Q: The starting design is a nanobody against an ADF-H domain-containing protein from Streptophytina.

Target: MANASTGIGVNDCCKLRFLELKVKKTAPYIIFKIDEAKHEVTVDQIGASGESFEDFAKALPEGECRYAVYDYEFTNADNCKKTKIFFISWCPCTAKVKARMIYAASKERFRRELDGIQLELQATDASELDVELMREKVY

Starting nanobody: EVQLVESGGGLVQAGGSLRLFCAASGFPVSGSVNAWLRQAPGKRREWVALIERGGSTDYADSVKDRFTISRDNAKNTVSLQMNSLKPEDTAIYFCAREDPGSRFLWGQGTQVTVSS

Backbone model:
Amino acid sequence: MANASTGIGVNDCCKLRFLELKVKKTAPYIIFKIDEAKHEVTVDQIGASGESFEDFAKALPEGECRYAVYDYEFTNADNCKKTKIFFISWCPCTAKVKARMIYAASKERFRRELDGIQLELQATDASELDVELMREKVY
Amino acid sequence: EVQLVESGGGLVQAGGSLRLFCAASGFPVSGSVNAWLRQAPGKRREWVALIERGGSTDYADSVKDRFTISRDNAKNTVSLQMNSLKPEDTAIYFCAREDPGSRFLWGQGTQVTVSS
Repeated sequence: MANASTGIGVNDCCKLRFLELKVKKTAPYIIFKIDEAKHEVTVDQIGASGESFEDFAKALPEGECRYAVYDYEFTNADNCKKTKIFFISWCPCTAKVKARMIYAASKERFRRELDGIQLELQATDASELDVELMREKVY
Repeated sequence: EVQLVESGGGLVQAGGSLRLFCAASGFPVSGSVNAWLRQAPGKRREWVALIERGGSTDYADSVKDRFTISRDNAKNTVSLQMNSLKPEDTAIYFCAREDPGSRFLWGQGTQVTVSS
């Protein structure tokens, strides 16, 4: 029987790298992409220690969709440092319609594979990649 | 709040036809990208058909020449005419819409079952 590859899988490296970020704090963010030739989500880029949210935002390609996780650090009302992991869906309006559709359709399943996501952001342009939007969700 | 409601699904024999409808509240269908996707049991969702804001259409190879997406601006509906149905077309069919702000919205889906 021919396998009509009808969905987008998740490469095991996505879960492995996410677990490392969650447990060992190995990176401030991970960017993922759908590899259309293999029909799976894979790791595109891992942030370096010390990168800011602005560095993360610049790493997202103009005109192409991506998923990401961002480990957001903040100080709560008790002056304690906390982190929360955001799942970010980057789907710019300049991306191809089919890409935006595929990323939207695959989002919930991919997010579920990453156990420990606490908050979510969707961005369609650079103005929606704003650290203030993340700050509003944690306070 | 925009809601998408699919209808027209059911059981049909191979070679038969069905027409699915997607009704929407809120934004005009003419100002949106509209699409149909499907999800077979145990499989992930796959793209089936789309119609762009300007009316250009595109189809997955597996359904080309058998399925037709269309838009009725007066009724604010999108439809999918499905001809020459095959058992492999069995799936839950979802309509989707990309409104201003580039966010795709999904309906709850309607079941299409094609018996051999």

How does it sit?

A: The structures and binding outcomes here all come from computation, not measurement. Numbering is sequential along each chain, without an antibody scheme. The binder's L37, W47, L50, F104 and W106 cover a target helix bearing K98, M101, A104 and A105. Binder D58 forms a salt bridge with target K98, and binder E98 another with target R100. At the edges, binder S102 meets target C93 and T124, while the framework reaches target G7, I8 and R109.

Q: The first step makes the binder replacements D58M/S102L. D58 in CDR2 pairs with target K98, and S102 in CDR3 touches target C93 and T124. Would this variant be predicted to bind less well?

A: Yes, less well, so the start remains the incumbent, the best design so far. No reliable pose emerges. Methionine cannot form the salt bridge, a plausible cost, though the two replacements are not separated.

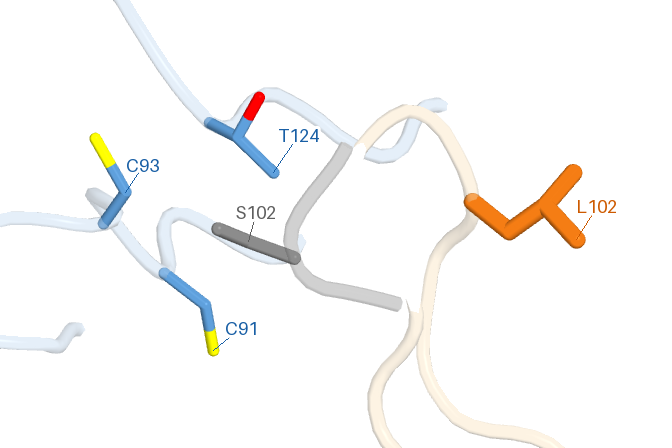
S102L laid onto the earlier pose near target C91, C93 and T124, with the old side chain gray, the new one orange and target residues blue. Throughout, dashed lines are the polar contacts of just the one model drawn; the text goes by what most predictions agree on, which may be fewer bonds.

Q: Does D58F/S102L, replacing the same aspartate at target K98 and serine at target C93 and T124, sacrifice predicted binding strength?

A: Yes, strength is sacrificed, and the placement is again uncertain. Both variants remove the acid and add the leucine, so either change could be responsible.

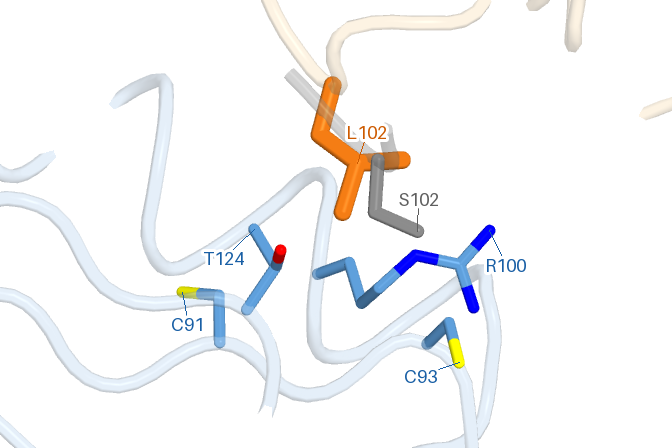
S102L with target C91, C93, R100 and T124.

Q: S102Y/F104W enlarges that serine and the CDR3 phenylalanine lying against target R100, M101 and A104. Does it strengthen modelled binding?

A: Yes, greatly, and it becomes the incumbent. Y102 rests against target C93 and R100, while W104 keeps the phenylalanine's partners. Larger rings probably bury more of the helix surface, including the arginine's long stem, but neither replacement can be credited alone.

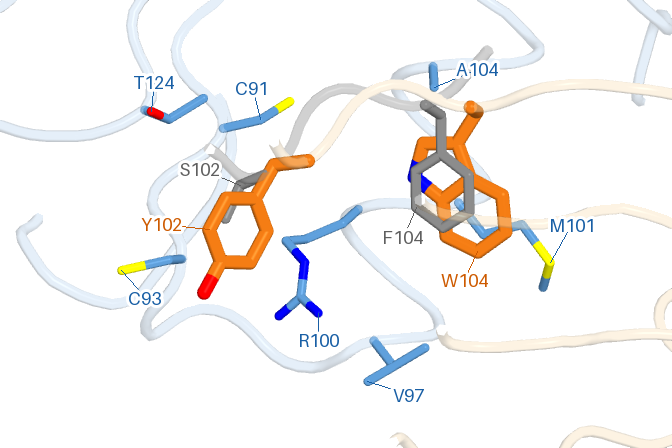
S102Y/F104W among target C91, C93, V97, R100, M101, A104 and T124.

Q: D58E lengthens the acid paired with target K98. Should it go into an affinity-maturation round?

A: It is optional; predicted binding seems unaffected, and the incumbent keeps D58. Glutamate makes the same salt bridge, suggesting that the flexible lysine accommodates either length.

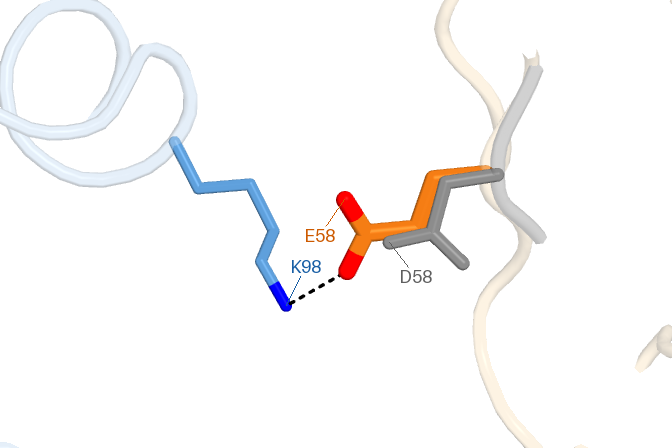
D58E beside target K98.

Q: In V33R/Y102D, the CDR1 valine touches target V97 and the tyrosine touches target C93 and R100. Is weaker binding expected?

A: Yes, far weaker, with no dependable pose. Arginine brings bulk and charge to a hydrophobic contact, and aspartate gives up the ring's broad surface. Either could hurt, even though an acid near target R100 looks attractive.

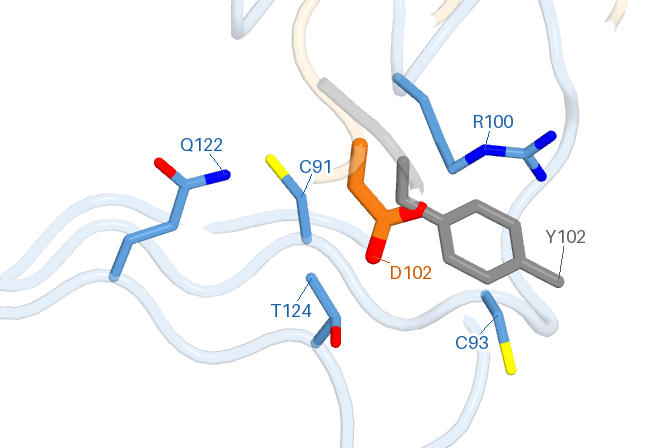
Y102D laid onto the earlier pose, with target C91, C93, R100, Q122 and T124.

Q: Take L50M/E98Y/R103Y. L50 in CDR2 lies against target K98; in CDR3, E98 pairs with target R100 and R103 touches target Q122. Does this cost predicted strength?

A: Yes, a great deal, and the model cannot place the binder with confidence. Losing the salt bridge to target R100 is a likely contributor, though the other replacements may share the blame.

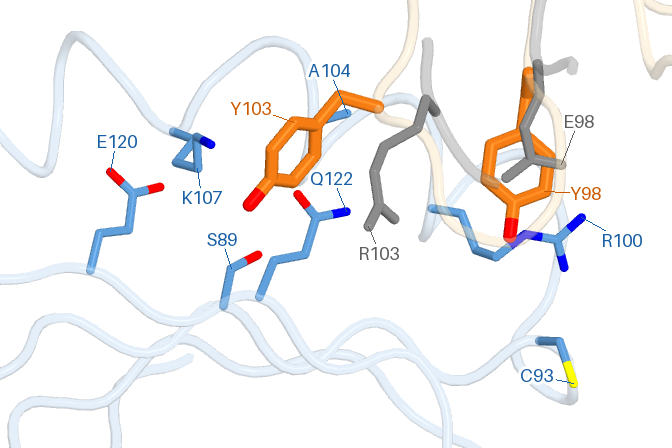
E98Y/R103Y laid onto the earlier pose, with target S89, C93, R100, A104, K107, E120 and Q122.

Q: E52D/Y102L shortens a CDR2 acid that grazes target V97 and replaces the ring at target C93 and R100. Does computed binding strengthen?

A: No, it gets weaker. D52 has no lasting contact. L102 touches target C93 and T124 and makes a backbone hydrogen bond to target Q122, while binder L50 gains target V97. Lost contact with target R100 might outweigh these gains, but shortening the acid could matter too.

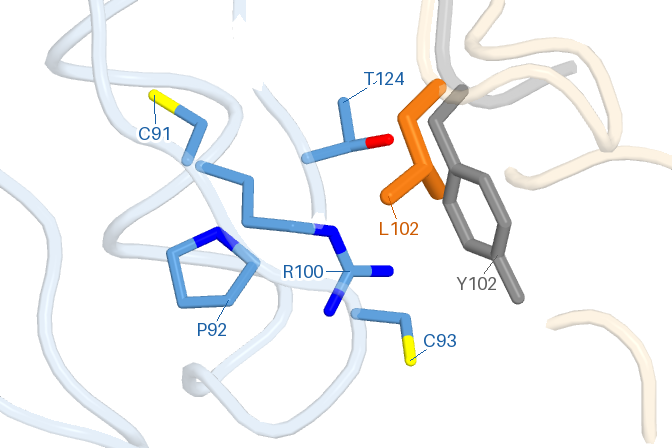
Y102L with target C91, P92, C93, R100 and T124.

Q: Should Y102R, changing only the tyrosine against target C93 and R100, go forward for maturation?

A: No; it seems to undermine predicted binding. R102 reaches target C93 and T124 but puts a positive charge near target R100, so repulsion is a likely cause. Binder E98 nestles against that target arginine, while binder R103 loses target Q122.

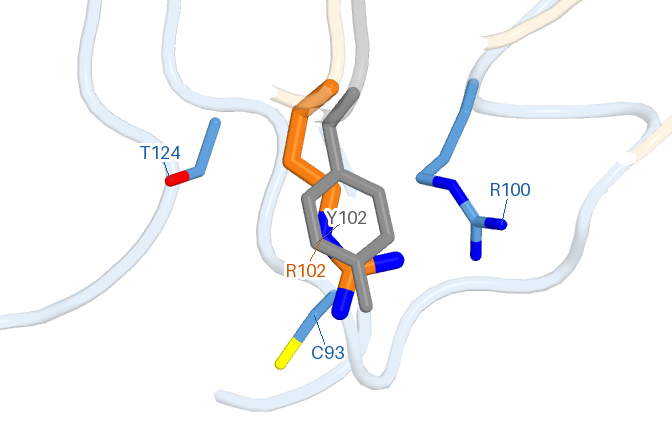
Y102R near target C93, R100 and T124.

Q: V33Y/W104Y replaces the valine on target V97 and the tryptophan on target R100, M101 and A104. Would it bind less well in the model?

A: Yes, much less well, and no convincing pose is found. Tyrosine may crowd position 33, or cover the helix less effectively than tryptophan at 104.

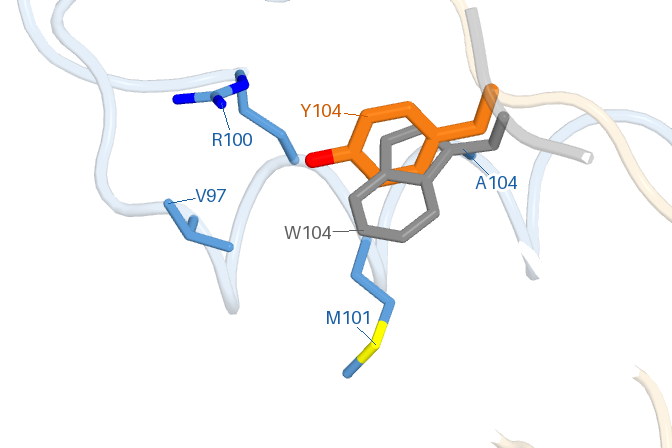
W104Y with target V97, R100, M101 and A104.

Q: L50V/Y102N/R103T shrinks the residues touching target K98, target C93 and R100, and target Q122, respectively. Is predicted strength sacrificed?

A: Yes, and the pose shifts. V50 now meets target V97, N102 meets target C91, and T103 has no consistent partner. Binder W104 gains a hydrogen bond to the backbone of target R100, apparently too little to offset the lost packing.

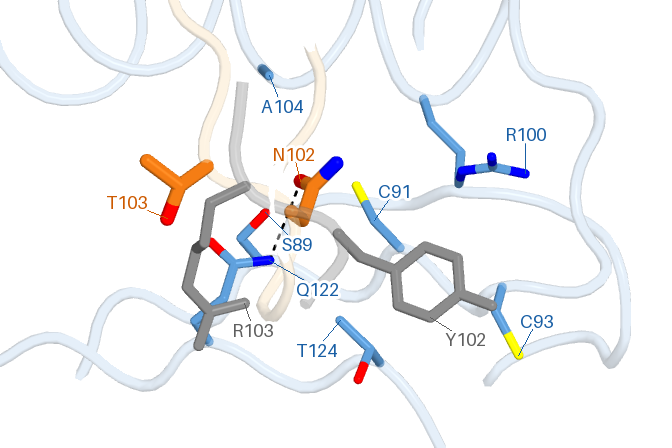
Y102N/R103T with target S89, C91, C93, R100, A104, Q122 and T124.

Q: In P28I/V33P/G101R, V33 touches target V97, while P28 in CDR1 and G101 in CDR3 have no steady contacts. Is binding predicted to strengthen?

A: Yes, and this becomes the incumbent. P33 keeps target V97, R101 brushes target T124, and I28 stays out of contact. Binder A35 gains target M101, and binder R53 no longer sits near the like charge of target R100. Altered loop shapes may seat the binder better, though no single replacement is isolated.

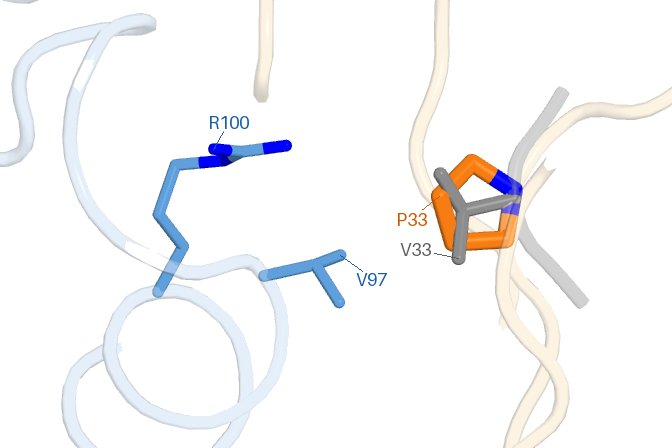
V33P beside target V97 and R100.

Q: Y102G removes a side chain that now touches target C93, R100 and T124. Does it belong in a maturation round?

A: No; modelled binding suffers. Glycine offers just a backbone hydrogen bond to target Q122, and the pose moves: binder R44 trades target R109 for target H39, and binder E46 leaves target T6. The missing side chain probably helped hold the binder's orientation.

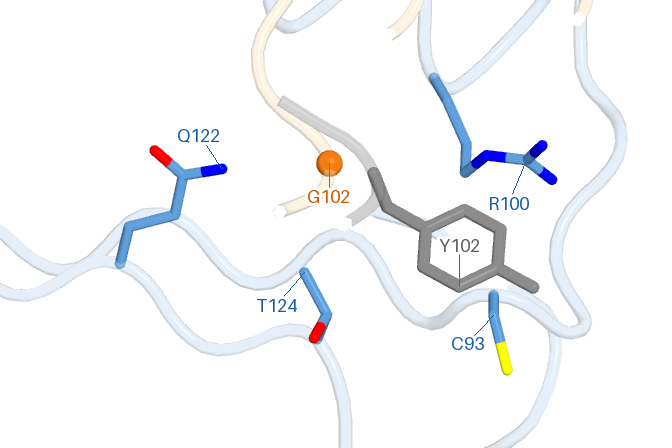
Y102G with target C93, R100, Q122 and T124.

Q: G31D changes a CDR1 glycine with no regular target contact. Would the variant be expected to bind less well?

A: No, better, and it is the new incumbent. D31 makes no steady contact either, yet binder L37 gains target M101 and A105, and binder R44 gains target I8. The effect looks indirect, and the contacts do not reveal its cause.

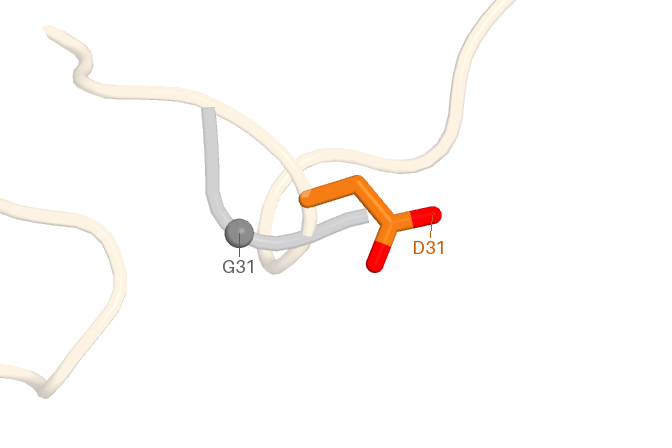
G31D, with no target residue close enough to be drawn.

Q: D58V/Y102F/R103K changes the acid paired with target K98, the ring on target C93, R100 and T124, and the arginine at target Q122. Does it sacrifice computed strength?

A: Yes. F102 and K103 keep their predecessors' partners, but V58 loses the salt bridge, and binder L37 loses target M101 and A105. The missing acid is the leading suspect, without being tested alone.

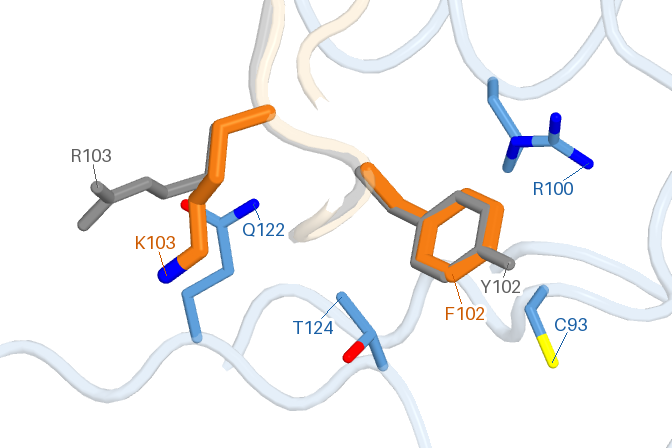
Y102F/R103K with target C93, R100, Q122 and T124.

Q: E52K/R103G reverses the charge that skims target V97 and removes the side chain at target Q122. Does predicted binding improve?

A: No, it gets far weaker, and the pose is unresolved. A lysine may be unwelcome near this positively charged helix, while glycine gives up a contact and may loosen CDR3.

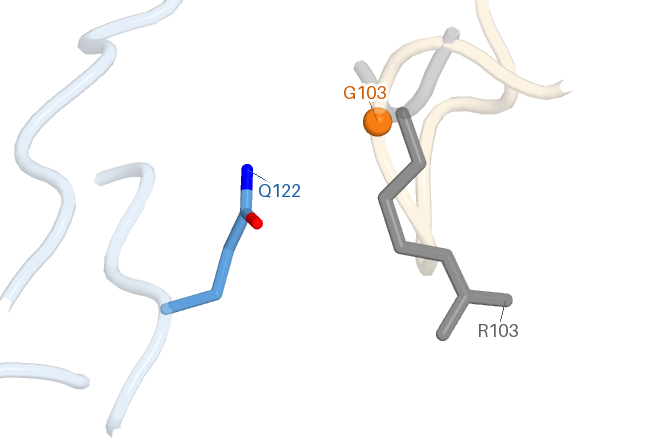
R103G near target Q122.

Q: Should Y102V, replacing the ring over target C93, R100 and T124, be taken into maturation?

A: No; it seems to weaken binding in the prediction. Valine touches the same residues, so the contacts alone do not explain this. Its short, branched side chain may cover them less fully.

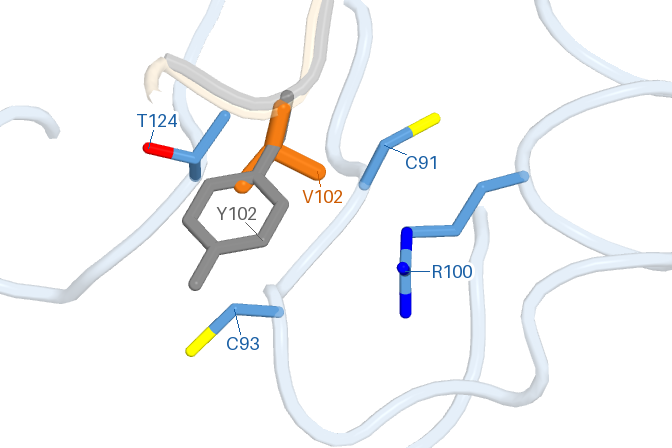
Y102V with target C91, C93, R100 and T124.

Q: Would Y102L alone, at that same patch of target C93, R100 and T124, be predicted to bind less well?

A: No, about as well, and the incumbent keeps tyrosine. Leucine retains those partners and reaches farther than valine, so a ring appears dispensable. This casts suspicion on E52D in the earlier pairing, although the incumbent has changed since.

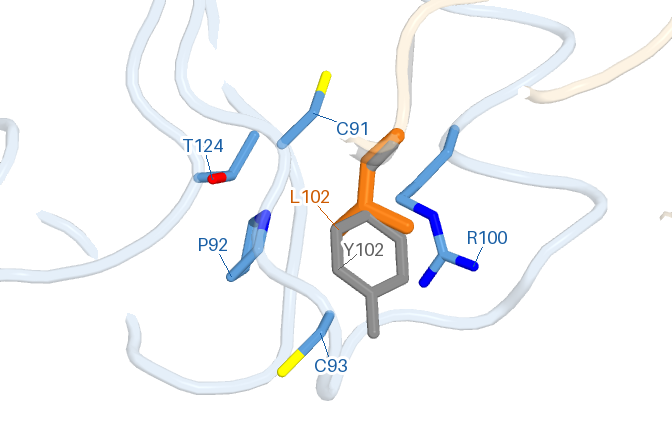
Y102L among target C91, P92, C93, R100 and T124.

Q: In L50Y/R103K, the leucine lies against target V97, K98 and M101, and the arginine against target Q122. Does this sacrifice modelled strength?

A: Yes, heavily. K103 keeps its partner, but Y50 loses target V97, binder W47 loses target I102, and binder E46 loses target T6. The ring may be too bulky here, though R103K appears only in weaker variants and cannot be cleared.

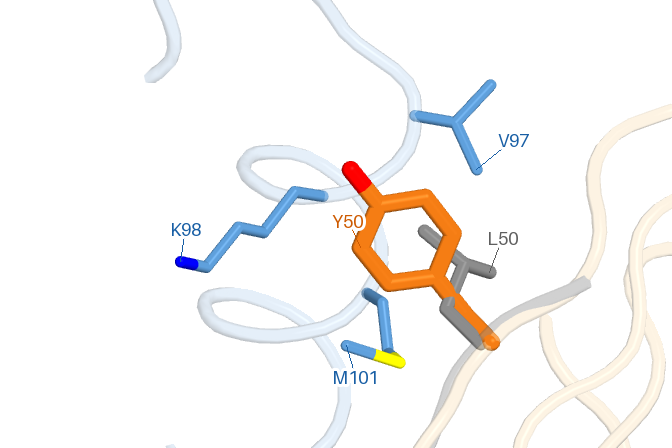
L50Y against target V97, K98 and M101.

Q: Which design comes out best?

A: The one carrying P28I/G31D/V33P/G101R/S102Y/F104W. It is predicted to bind far better than the start, with moderate confidence in its interface.

Best design: EVQLVESGGGLVQAGGSLRLFCAASGFIVSDSPNAWLRQAPGKRREWVALIERGGSTDYADSVKDRFTISRDNAKNTVSLQMNSLKPEDTAIYFCAREDPRYRWLWGQGTQVTVSS

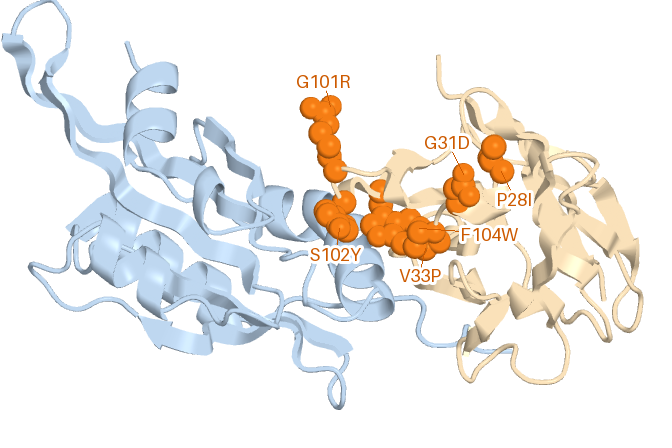
The whole final complex, with the target pale blue, the binder pale orange and side chains that differ from the start as orange spheres.

Q: What does this target want from a binder?

A: The predictions favor hydrophobic cover for the target helix from V97 to A105, with acids meeting its positive charges. In the binder, that means a compact residue such as proline at 33, leucine at 50 and tryptophan at 104, supported by A35, L37, W47 and W106. Aspartate or glutamate at 58 pairs with target K98, and glutamate at 98 with target R100. Binder position 102 suits a sizeable uncharged side chain, tyrosine or leucine, across target C93, R100 and T124. Binder R103 meets target Q122, R44 lies along the target's N-terminal loop, and D31 seems to help indirectly.

The predictions argue against glycine, valine or arginine at binder position 102. Less certainly, because these changes come only in combinations, they also disfavor removing the acids at 52, 58 or 98, adding bulk at 33 or 50, and replacing R103.